Scientist: The target is a SUKH-3 domain-containing protein from Acinetobacter, with this sequence: MQESNFDLNANIGEYLINCGWYTGRKIDSEHIIEAWKADKYKIFNSAIVFVQSFNGLNIAHEAYRGKEKDFSYFNCIKATEGIDPAWIFEEYSLKAGSDLLPIGLGYSEHLTYFIDLSFKFYGGYDDYFCKIGDSVNSFFNNIFYEKNFIKL

The starting minibinder is: MSEEEKKLEEDKKIAREMAFDLWRAKQVFAKQMRKYGDKAKEIGGISDEEINEIVNEALEGMKEFTDKVKARLLGILAL

In silico complex, binder last:
């Protein structure tokens, strides 16, 4: 019953499999949880479930503009090392209307990816903050194909 | 697109990369300073309020620097 926790469209699932993902992927997340706790984040289930499935993946895709190659790195430790938690608590969480946890980096590591309590996904750098997806499926669909990032 | 236009777009890309790198450095600095302050608080040397004041003062100084560098790069590129 855990073959697809995220109700992924076939094309998204196939794309992820070609990048090293597999149904039921579940990696150890203790060190990630410890890093989040050390930075005083509130820990919530959607983030744990996401990083257990996706942390460690380097996913190639087209750049936001044009046809050049870019990467999304679901390396939560690196994401947390590159951002001040106070920036998230005081700036991004207010724009999102929810607590957030950093889960990865994309677009030449400029954009930090965040997840909220309800599997919604965001991206931010400096004063730019956007909604990327309302589900795991739409998050990856926007990164791979549609690029419907909504500035908040 | 002319060769001059292509060069300008590439220079703008480099300037944006540099501005981003400076912002990222500010994030890392603030995070490390908060960790340092937390350790000082554990040994009774500083309060949460004092940590925030020190970090925010340092961040304001870095903001002034990073804003100046960003403006210089963008101005040089004749944006």
């Amino acid at each position: 019953m855990q073959e697809s926790n995220f109700d992924l469209n076939a094309n998204i699932g196939e794309y992820l499999i070609n990048c090293g993902w597999y149904t039921g992927r579940k990696i150890d997340s203790e060190h990630i949880i410890e890093a989040w706790k050390a930075d005083k984040y509130k820990i919530f289930n959607s983030a744990i479930v996401f990083v257990q499935s996706f942390n460690g993946l380097n996913i190639a895709h087209e750049a936001y503009r044009g046809k050049e190659k870019d990467f999304s790195y679901f390396n939560c430790i690196k994401a947390t090392e590159g951002i001040d938690p106070a920036w998230i608590f005081e700036e991004y969480s207010l724009k999102a209307g929810s607590d957030l946890l950093p889960i990865g980096l994309g677009y030449s590591e400029h954009l930090t990816y965040f997840i909220d309590l309800s599997f919604k996904f965001y991206g931010g750098y400096d004063d730019y903050f956007c909604k990327i997806g309302d589900s795991v499926n739409s998050f990856f669909n926007n990164i791979f194909y549609e690029k419907n990032f909504i500035k908040l | 697109m002319s060769e001059e236009e292509k060069k300008l777009e590439e220079d703008k890309k480099i300037a944006r990369e540099m501005a981003f790198d400076l912002w990222r450095a500010k994030q890392v600095f603030a995070k490390q300073m908060r960790k340092y302050g937390d350790k000082a608080k554990e040994i009774g040397g500083i309060s949460d309020e004092e940590i925030n004041e020190i970090v925010n003062e340092a961040l304001e100084g870095m903001k002034e620097f990073t804003d100046k560098v960003k403006a210089r790069l963008l101005g040089i590129l004749a944006l």

Colleague: All the structures and changes in binding here are computed predictions, not measurements.

Scientist: What's the binding outcome of K31Y+G61A in the binder?

Colleague: A large predicted improvement. K31 forms a salt bridge with target D39, hydrogen-bonds to the T80 backbone and rests against P85. Y31 instead hydrogen-bonds to D39 and lies against D39, T80 and E81, so its broad ring may cover this patch better. Binder K35 also gains a salt bridge to D39. Position 61 has no stable target contact either way, which points to the tyrosine without isolating it. This design becomes the parent sequence.

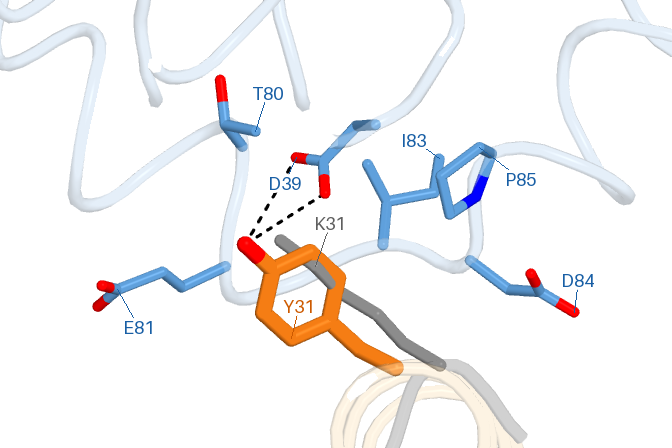
K31Y near target D39, T80, E81 and P85, with the old side chain gray, the new one orange and target residues blue. The close-ups each come from a single predicted structure, whose polar contacts are dashed; the description keeps to bonds found in a majority of the models.

Scientist: Which direction does affinity move with Q27V+R34Q?

Colleague: Sharply downward, in the prediction. In the parent sequence, Q27 nestles against target I83 and W87 and hydrogen-bonds to the D84 backbone, while binder R34 pairs with D84's charge. Valine lacks the amide and glutamine lacks the charge. Either loss could matter, but this design cannot be reliably placed on the target, so its contacts are unknown.

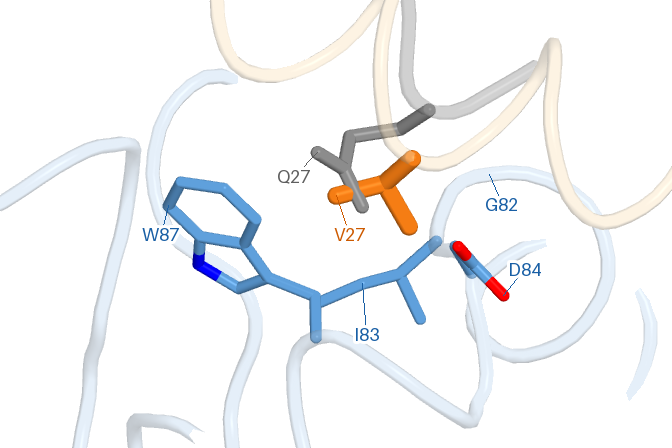
Q27V overlaid on the parent pose, near target G82, I83, D84 and W87.

Scientist: Should I expect W23N+R34E to leave binding intact, or change it?

Colleague: Expect a change, much for the worse. Binder W23 spans target I83, W87, Y125 and D126, a surface asparagine is probably too small to cover. Glutamate at 34 would also face target D84 with a like charge. Both explanations are inferences, since no dependable complex emerges.

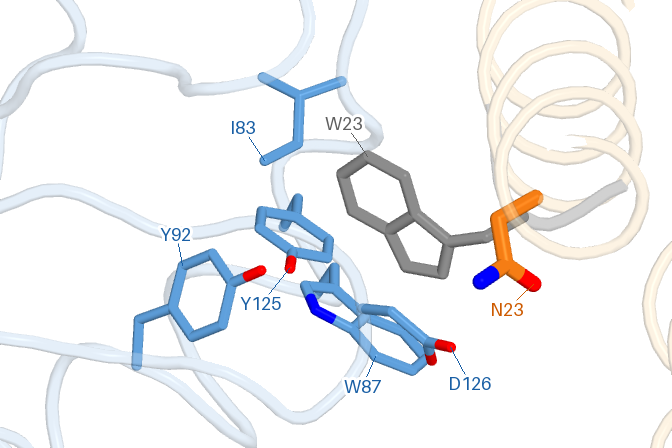
W23N overlaid on the parent pose, near target I83, W87, Y125 and D126.

Scientist: Does D11V+A30N give better affinity than the parent sequence has?

Colleague: Yes, better predicted affinity. A30 simply rests against target D84, whereas N30 keeps that contact and adds a hydrogen bond, an amide being a natural donor to a carboxylate. Binder R24 also gains a hydrogen bond to target T112, and binder K70 a salt bridge to target D127. Position 11 makes no lasting target contact, though V11 could contribute indirectly. Both substitutions join the parent sequence.

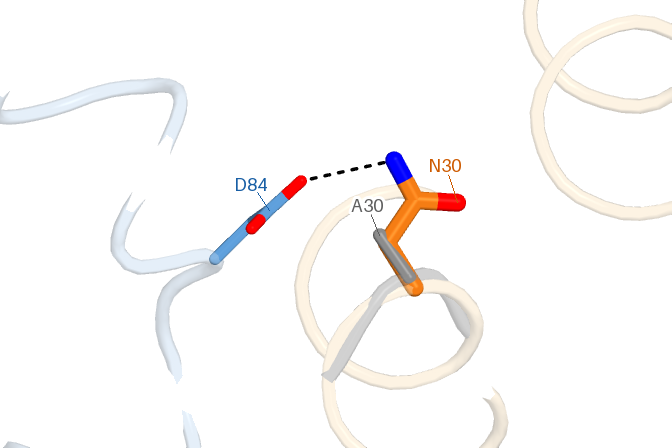
A30N beside target D84.

Scientist: What happens to binding with W23H+Y31E?

Colleague: A large predicted reduction. Histidine offers less surface than tryptophan to target I83 and W87, and glutamate would bring negative charge to where Y31 meets the target's acidic D39 and E81. Both seem unfavorable, but the binder's placement is too uncertain to show new contacts.

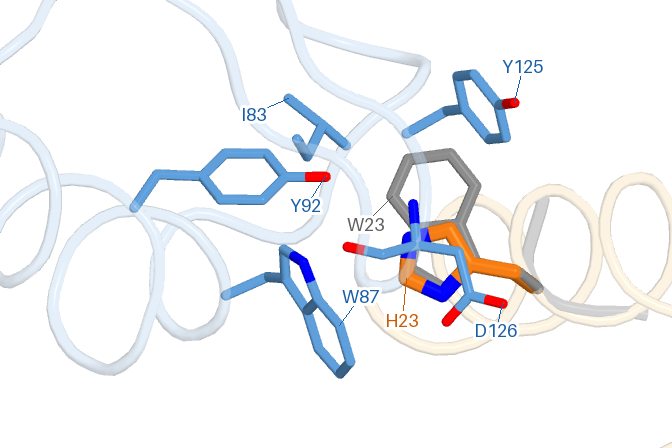
W23H superimposed on the parent pose, near target I83, W87, Y125 and D126.

Scientist: Which way does affinity go with N30R+R34N?

Colleague: Steeply downward, as modelled. R30 trades the hydrogen bond to target D84 for a salt bridge, while N34 loses the existing bridge and only grazes D84. The parent sequence has both interactions at once, and moving the positive charge one helical turn apparently cannot replace that arrangement.

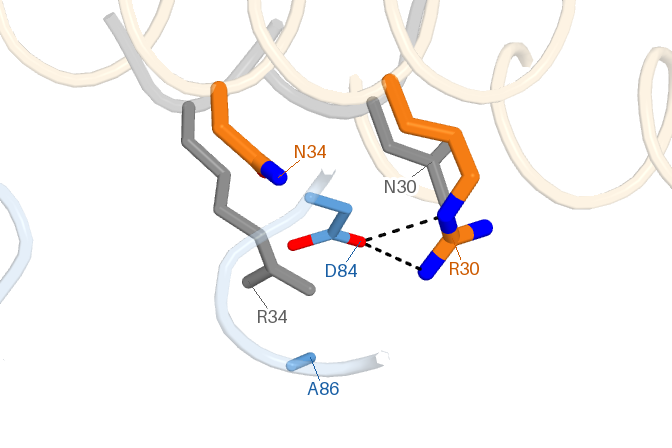
N30R+R34N beside target D84 and A86.

Scientist: Should I expect binding to stay intact with R24L+Q27M?

Colleague: No, expect it to be far weaker. Binder R24 hydrogen-bonds to target T112 and to the backbone at G82, E109 and H110, and binder Q27 to the target's D84 backbone. Hydrophobic replacements cannot reproduce that network, which may explain the loss. The prediction settles on no trustworthy arrangement for this design.

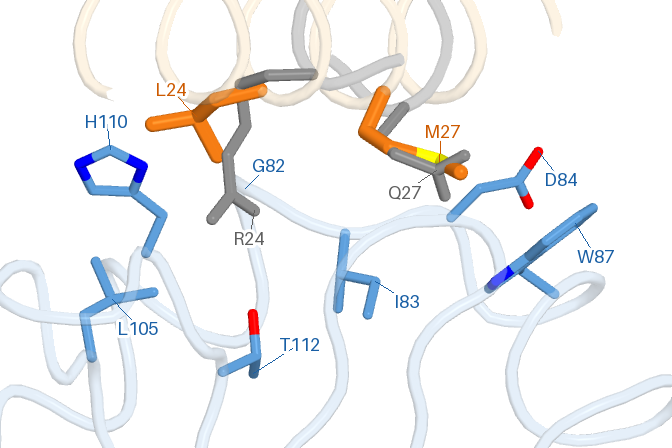
R24L+Q27M among target G82, I83, D84, W87, H110 and T112.

Scientist: Does K26V+Q27V improve on the affinity of the parent sequence?

Colleague: No, predicted affinity is much poorer. Binder K26 only brushes target W87, whereas Q27 sits against it and I83 and bonds to the D84 backbone. Q27V is therefore the likelier cause, but it is not isolated, and the new binding geometry is unresolved.

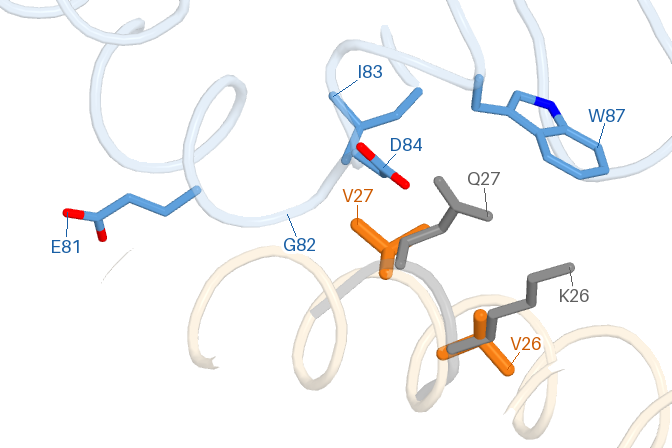
K26V+Q27V overlaid on the parent pose, near target I83, D84 and W87.

Scientist: What's the binding outcome of V28L+R34K?

Colleague: No meaningful shift is predicted. L28 rests on target G82 as valine does, and K34 preserves the salt bridge to target D84. Binder R24 loses its bond to target T112, and binder Y31 exchanges contact with target T80 for P85. These conservative substitutions appear tolerated, but the parent sequence stays as it is.

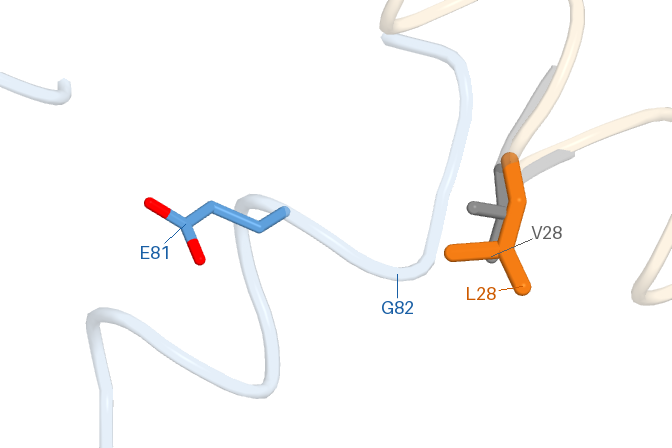
V28L beside target E81 and G82.

Scientist: Where does affinity move with Q27I+Y31Q?

Colleague: Far downward, by the prediction. Isoleucine cannot make Q27's side-chain hydrogen bond to the target's D84 backbone, and glutamine lacks the ring that Y31 lays against target D39, T80 and E81. That reasoning rests on the parent sequence, because this design has no reliable bound structure.

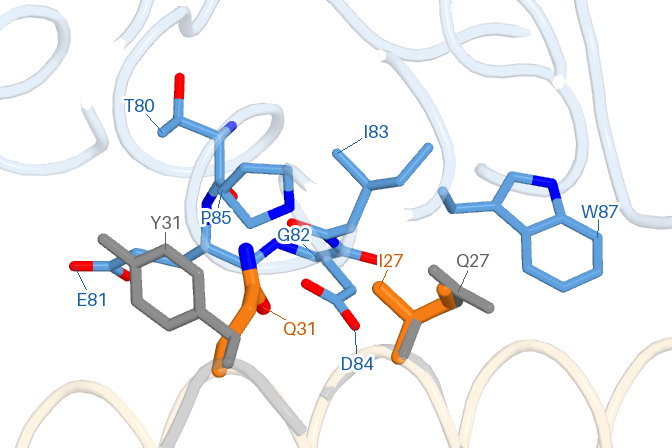
Q27I+Y31Q superimposed on the parent pose, near target T80, E81, I83, D84 and W87.

Scientist: Would F20K+R34L leave binding intact, or change it?

Colleague: Change it, with a large predicted loss. Binder F20 lies against target H110 and Y125, ring-bearing neighbors that probably suit phenylalanine better than a charged lysine. Leucine at 34 cannot form the salt bridge to target D84. Where this binder would sit is unclear, and the two effects cannot be separated.

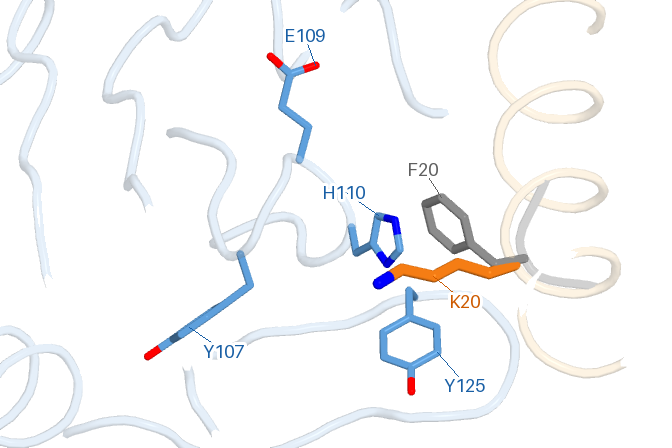
F20K overlaid on the parent pose, near target Y107, E109, H110 and Y125.

Scientist: Does W23H+Y31N bind better than the parent sequence?

Colleague: No, it is predicted to bind far worse. H23 still meets target Y125 and D126 and adds a hydrogen bond to the D126 backbone, but loses I83 and W87. N31 bonds to the target's I83 backbone, giving up D39, T80 and E81. Binder Q27 also loses target W87. The new hydrogen bonds seem a poor exchange for the surface the larger rings cover.

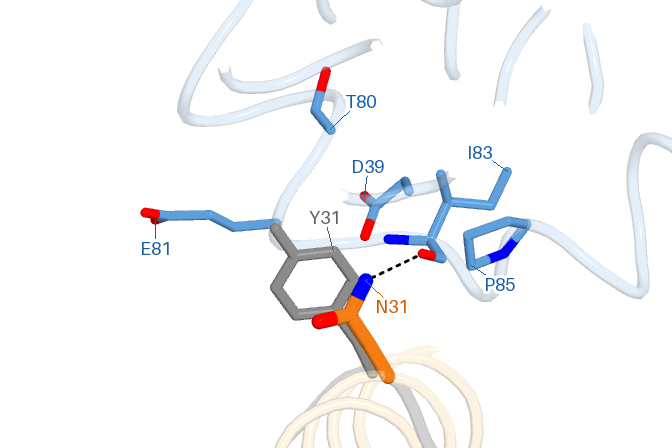
Y31N among target D39, T80, E81, I83 and P85.

Scientist: Which direction does affinity take with R24N+K35M?

Colleague: Downward, as computed. The shorter N24 only skims target G82, losing arginine's hydrogen bonds to G82, E109, H110 and T112, which suggests that polarity without reach is insufficient. M35 also gives up the salt bridge to target D39, so both substitutions may contribute.

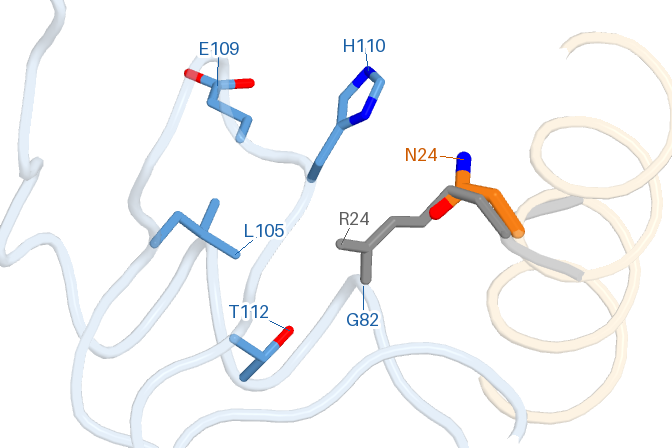
R24N near target G82, E109, H110 and T112.

Scientist: Should I expect R24G+K26M to change binding?

Colleague: Yes, expect a change for the worse. Glycine has no side chain to maintain R24's hydrogen bonds, and it generally destabilizes helices. M26 makes fuller contact with target W87 than lysine does, but binder W23 loses target I83 and binder Y31 loses target T80. Any benefit from the methionine appears outweighed.

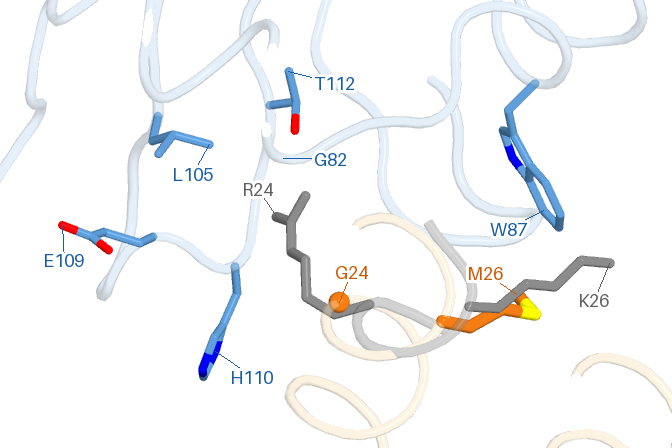
R24G+K26M near target G82, W87, E109, H110 and T112.

Scientist: What does A19L+Y31K do to binding?

Colleague: It reduces predicted binding. Position 19 gains a backbone hydrogen bond to target Y125, and K31 recovers its salt bridge to target D39 and its bond to the T80 backbone. However, binder N30 loses target D84, and binder K35 loses D39. Lysine at 31 may fit less well with its neighbors than tyrosine, despite its complementary charge.

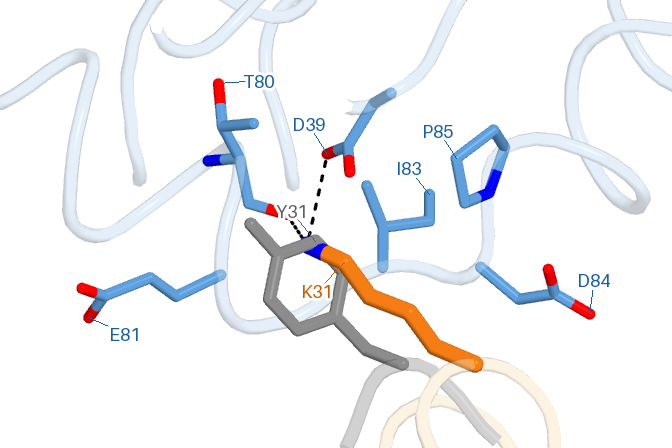
Y31K among target D39, T80, E81, D84 and P85.

Scientist: Does W23Y+V28Y give higher affinity than the parent sequence?

Colleague: No, lower modelled affinity. Y23 keeps target Y125 and D126 but loses I83 and W87, much as histidine does. Y28 gives up valine's contact with target G82 and only glances off E81. A single ring may be too small at 23 and too bulky at 28.

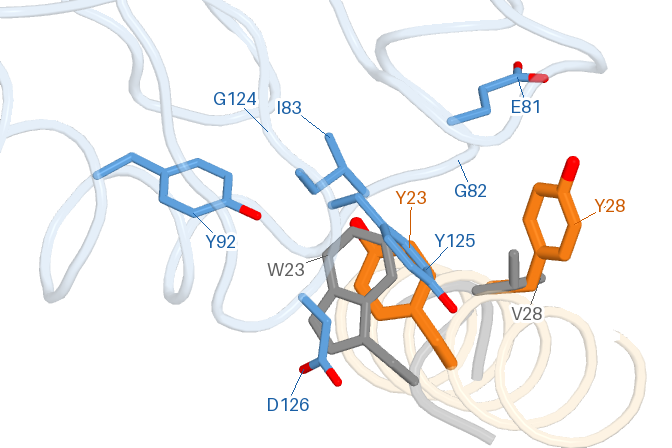
W23Y+V28Y near target E81, G82, I83, Y125 and D126.

Scientist: What's the outcome for binding with Y31Q+R34M?

Colleague: A large predicted reduction. The design removes both the ring that covers target D39, T80 and E81 and the charge that pairs with target D84. Methionine is long but neutral, so the contrast with the tolerated lysine suggests that charge matters at 34. The complex is too uncertain to check this against new contacts.

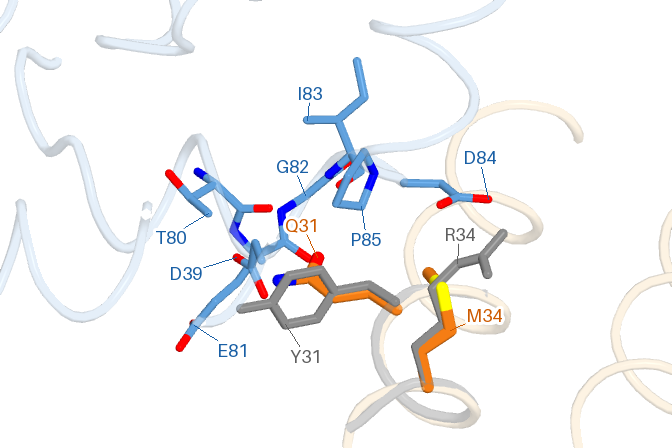
Y31Q+R34M superimposed on the parent pose, near target D39, T80, E81 and D84.

Scientist: Which way does N30D+Y31K move affinity?

Colleague: Downward, in the prediction. D30 replaces the hydrogen bond to target D84 with a nearby negative charge, which probably repels it. K31 again pairs with target D39 but lacks tyrosine's contact with E81. Y31K also appears in a design with weaker predicted binding that keeps N30, so the aspartate cannot be assigned all the blame.

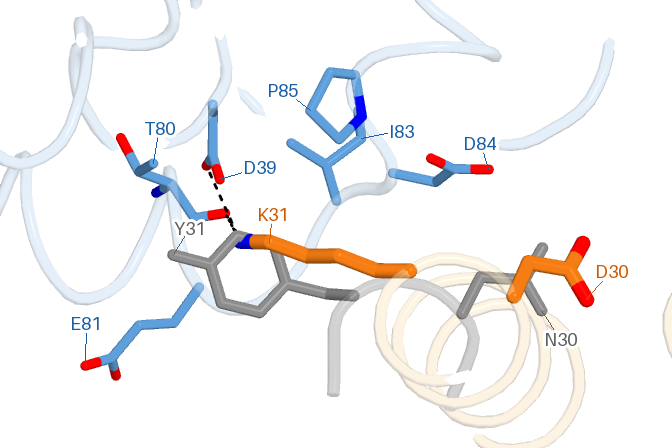
N30D+Y31K among target D39, T80, E81, D84 and P85.

Scientist: Should I expect W23F+Y31K to preserve binding, or change it?

Colleague: Expect it to change, greatly for the worse. F23 retains target W87, Y125 and D126 but loses I83. K31 trades the tyrosine's contacts for those lysine makes in the other designs, while binder N30 loses its hydrogen bond to target D84 and binder K35 its bridge to target D39. The drop exceeds those of the other Y31K designs, suggesting that even phenylalanine falls short of tryptophan.

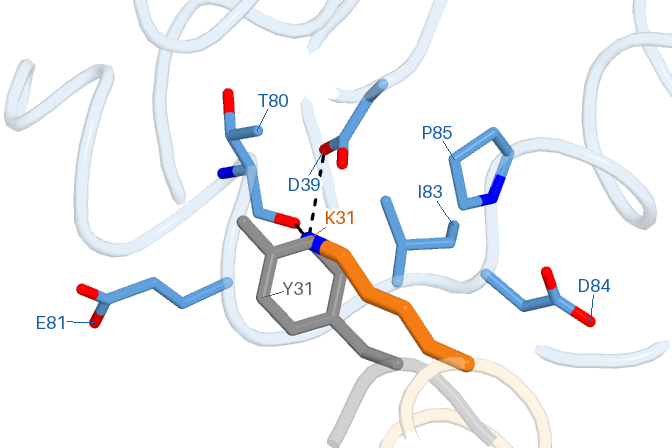
Y31K beside target D39, T80, E81, I83, D84 and P85.

Scientist: Which design is best overall?

Colleague: The one carrying D11V+A30N+K31Y+G61A. It has a confidently modelled interface and is predicted to bind far better than the starting design. Its sequence is: MSEEEKKLEEVKKIAREMAFDLWRAKQVFNYQMRKYGDKAKEIGGISDEEINEIVNEALEAMKEFTDKVKARLLGILAL

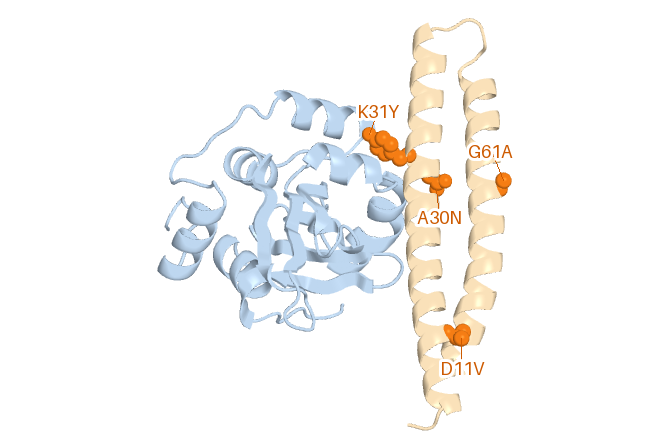
The whole final complex, with the target pale blue, the binder pale orange and side chains that differ from the start as orange spheres.

Scientist: So what does this target want from a binder?

Colleague: The predictions favor aromatic surfaces and well-placed polar groups along the binder's first helix. The aromatics are F20 against target H110 and Y125, W23 across target I83, W87, Y125 and D126, and Y31 over target D39, T80 and E81. Between them, R24 and Q27 supply long side chains that hydrogen-bond to the target's backbone, and valine or leucine at 28 covers target G82.

For the target's acidic residues, the predictions favor a neutral amide at binder position 30 together with arginine or lysine at 34, both meeting D84. Binder K35 pairs with target D39, and K70 on the second helix with target D126 and D127.

They disfavor shrinking the aromatics, removing the hydrogen-bonding groups at 24 and 27, losing the positive charge at 34, and putting acidic residues at 30, 31 or 34. Since the substitutions come in pairs, each preference at a single position remains an inference.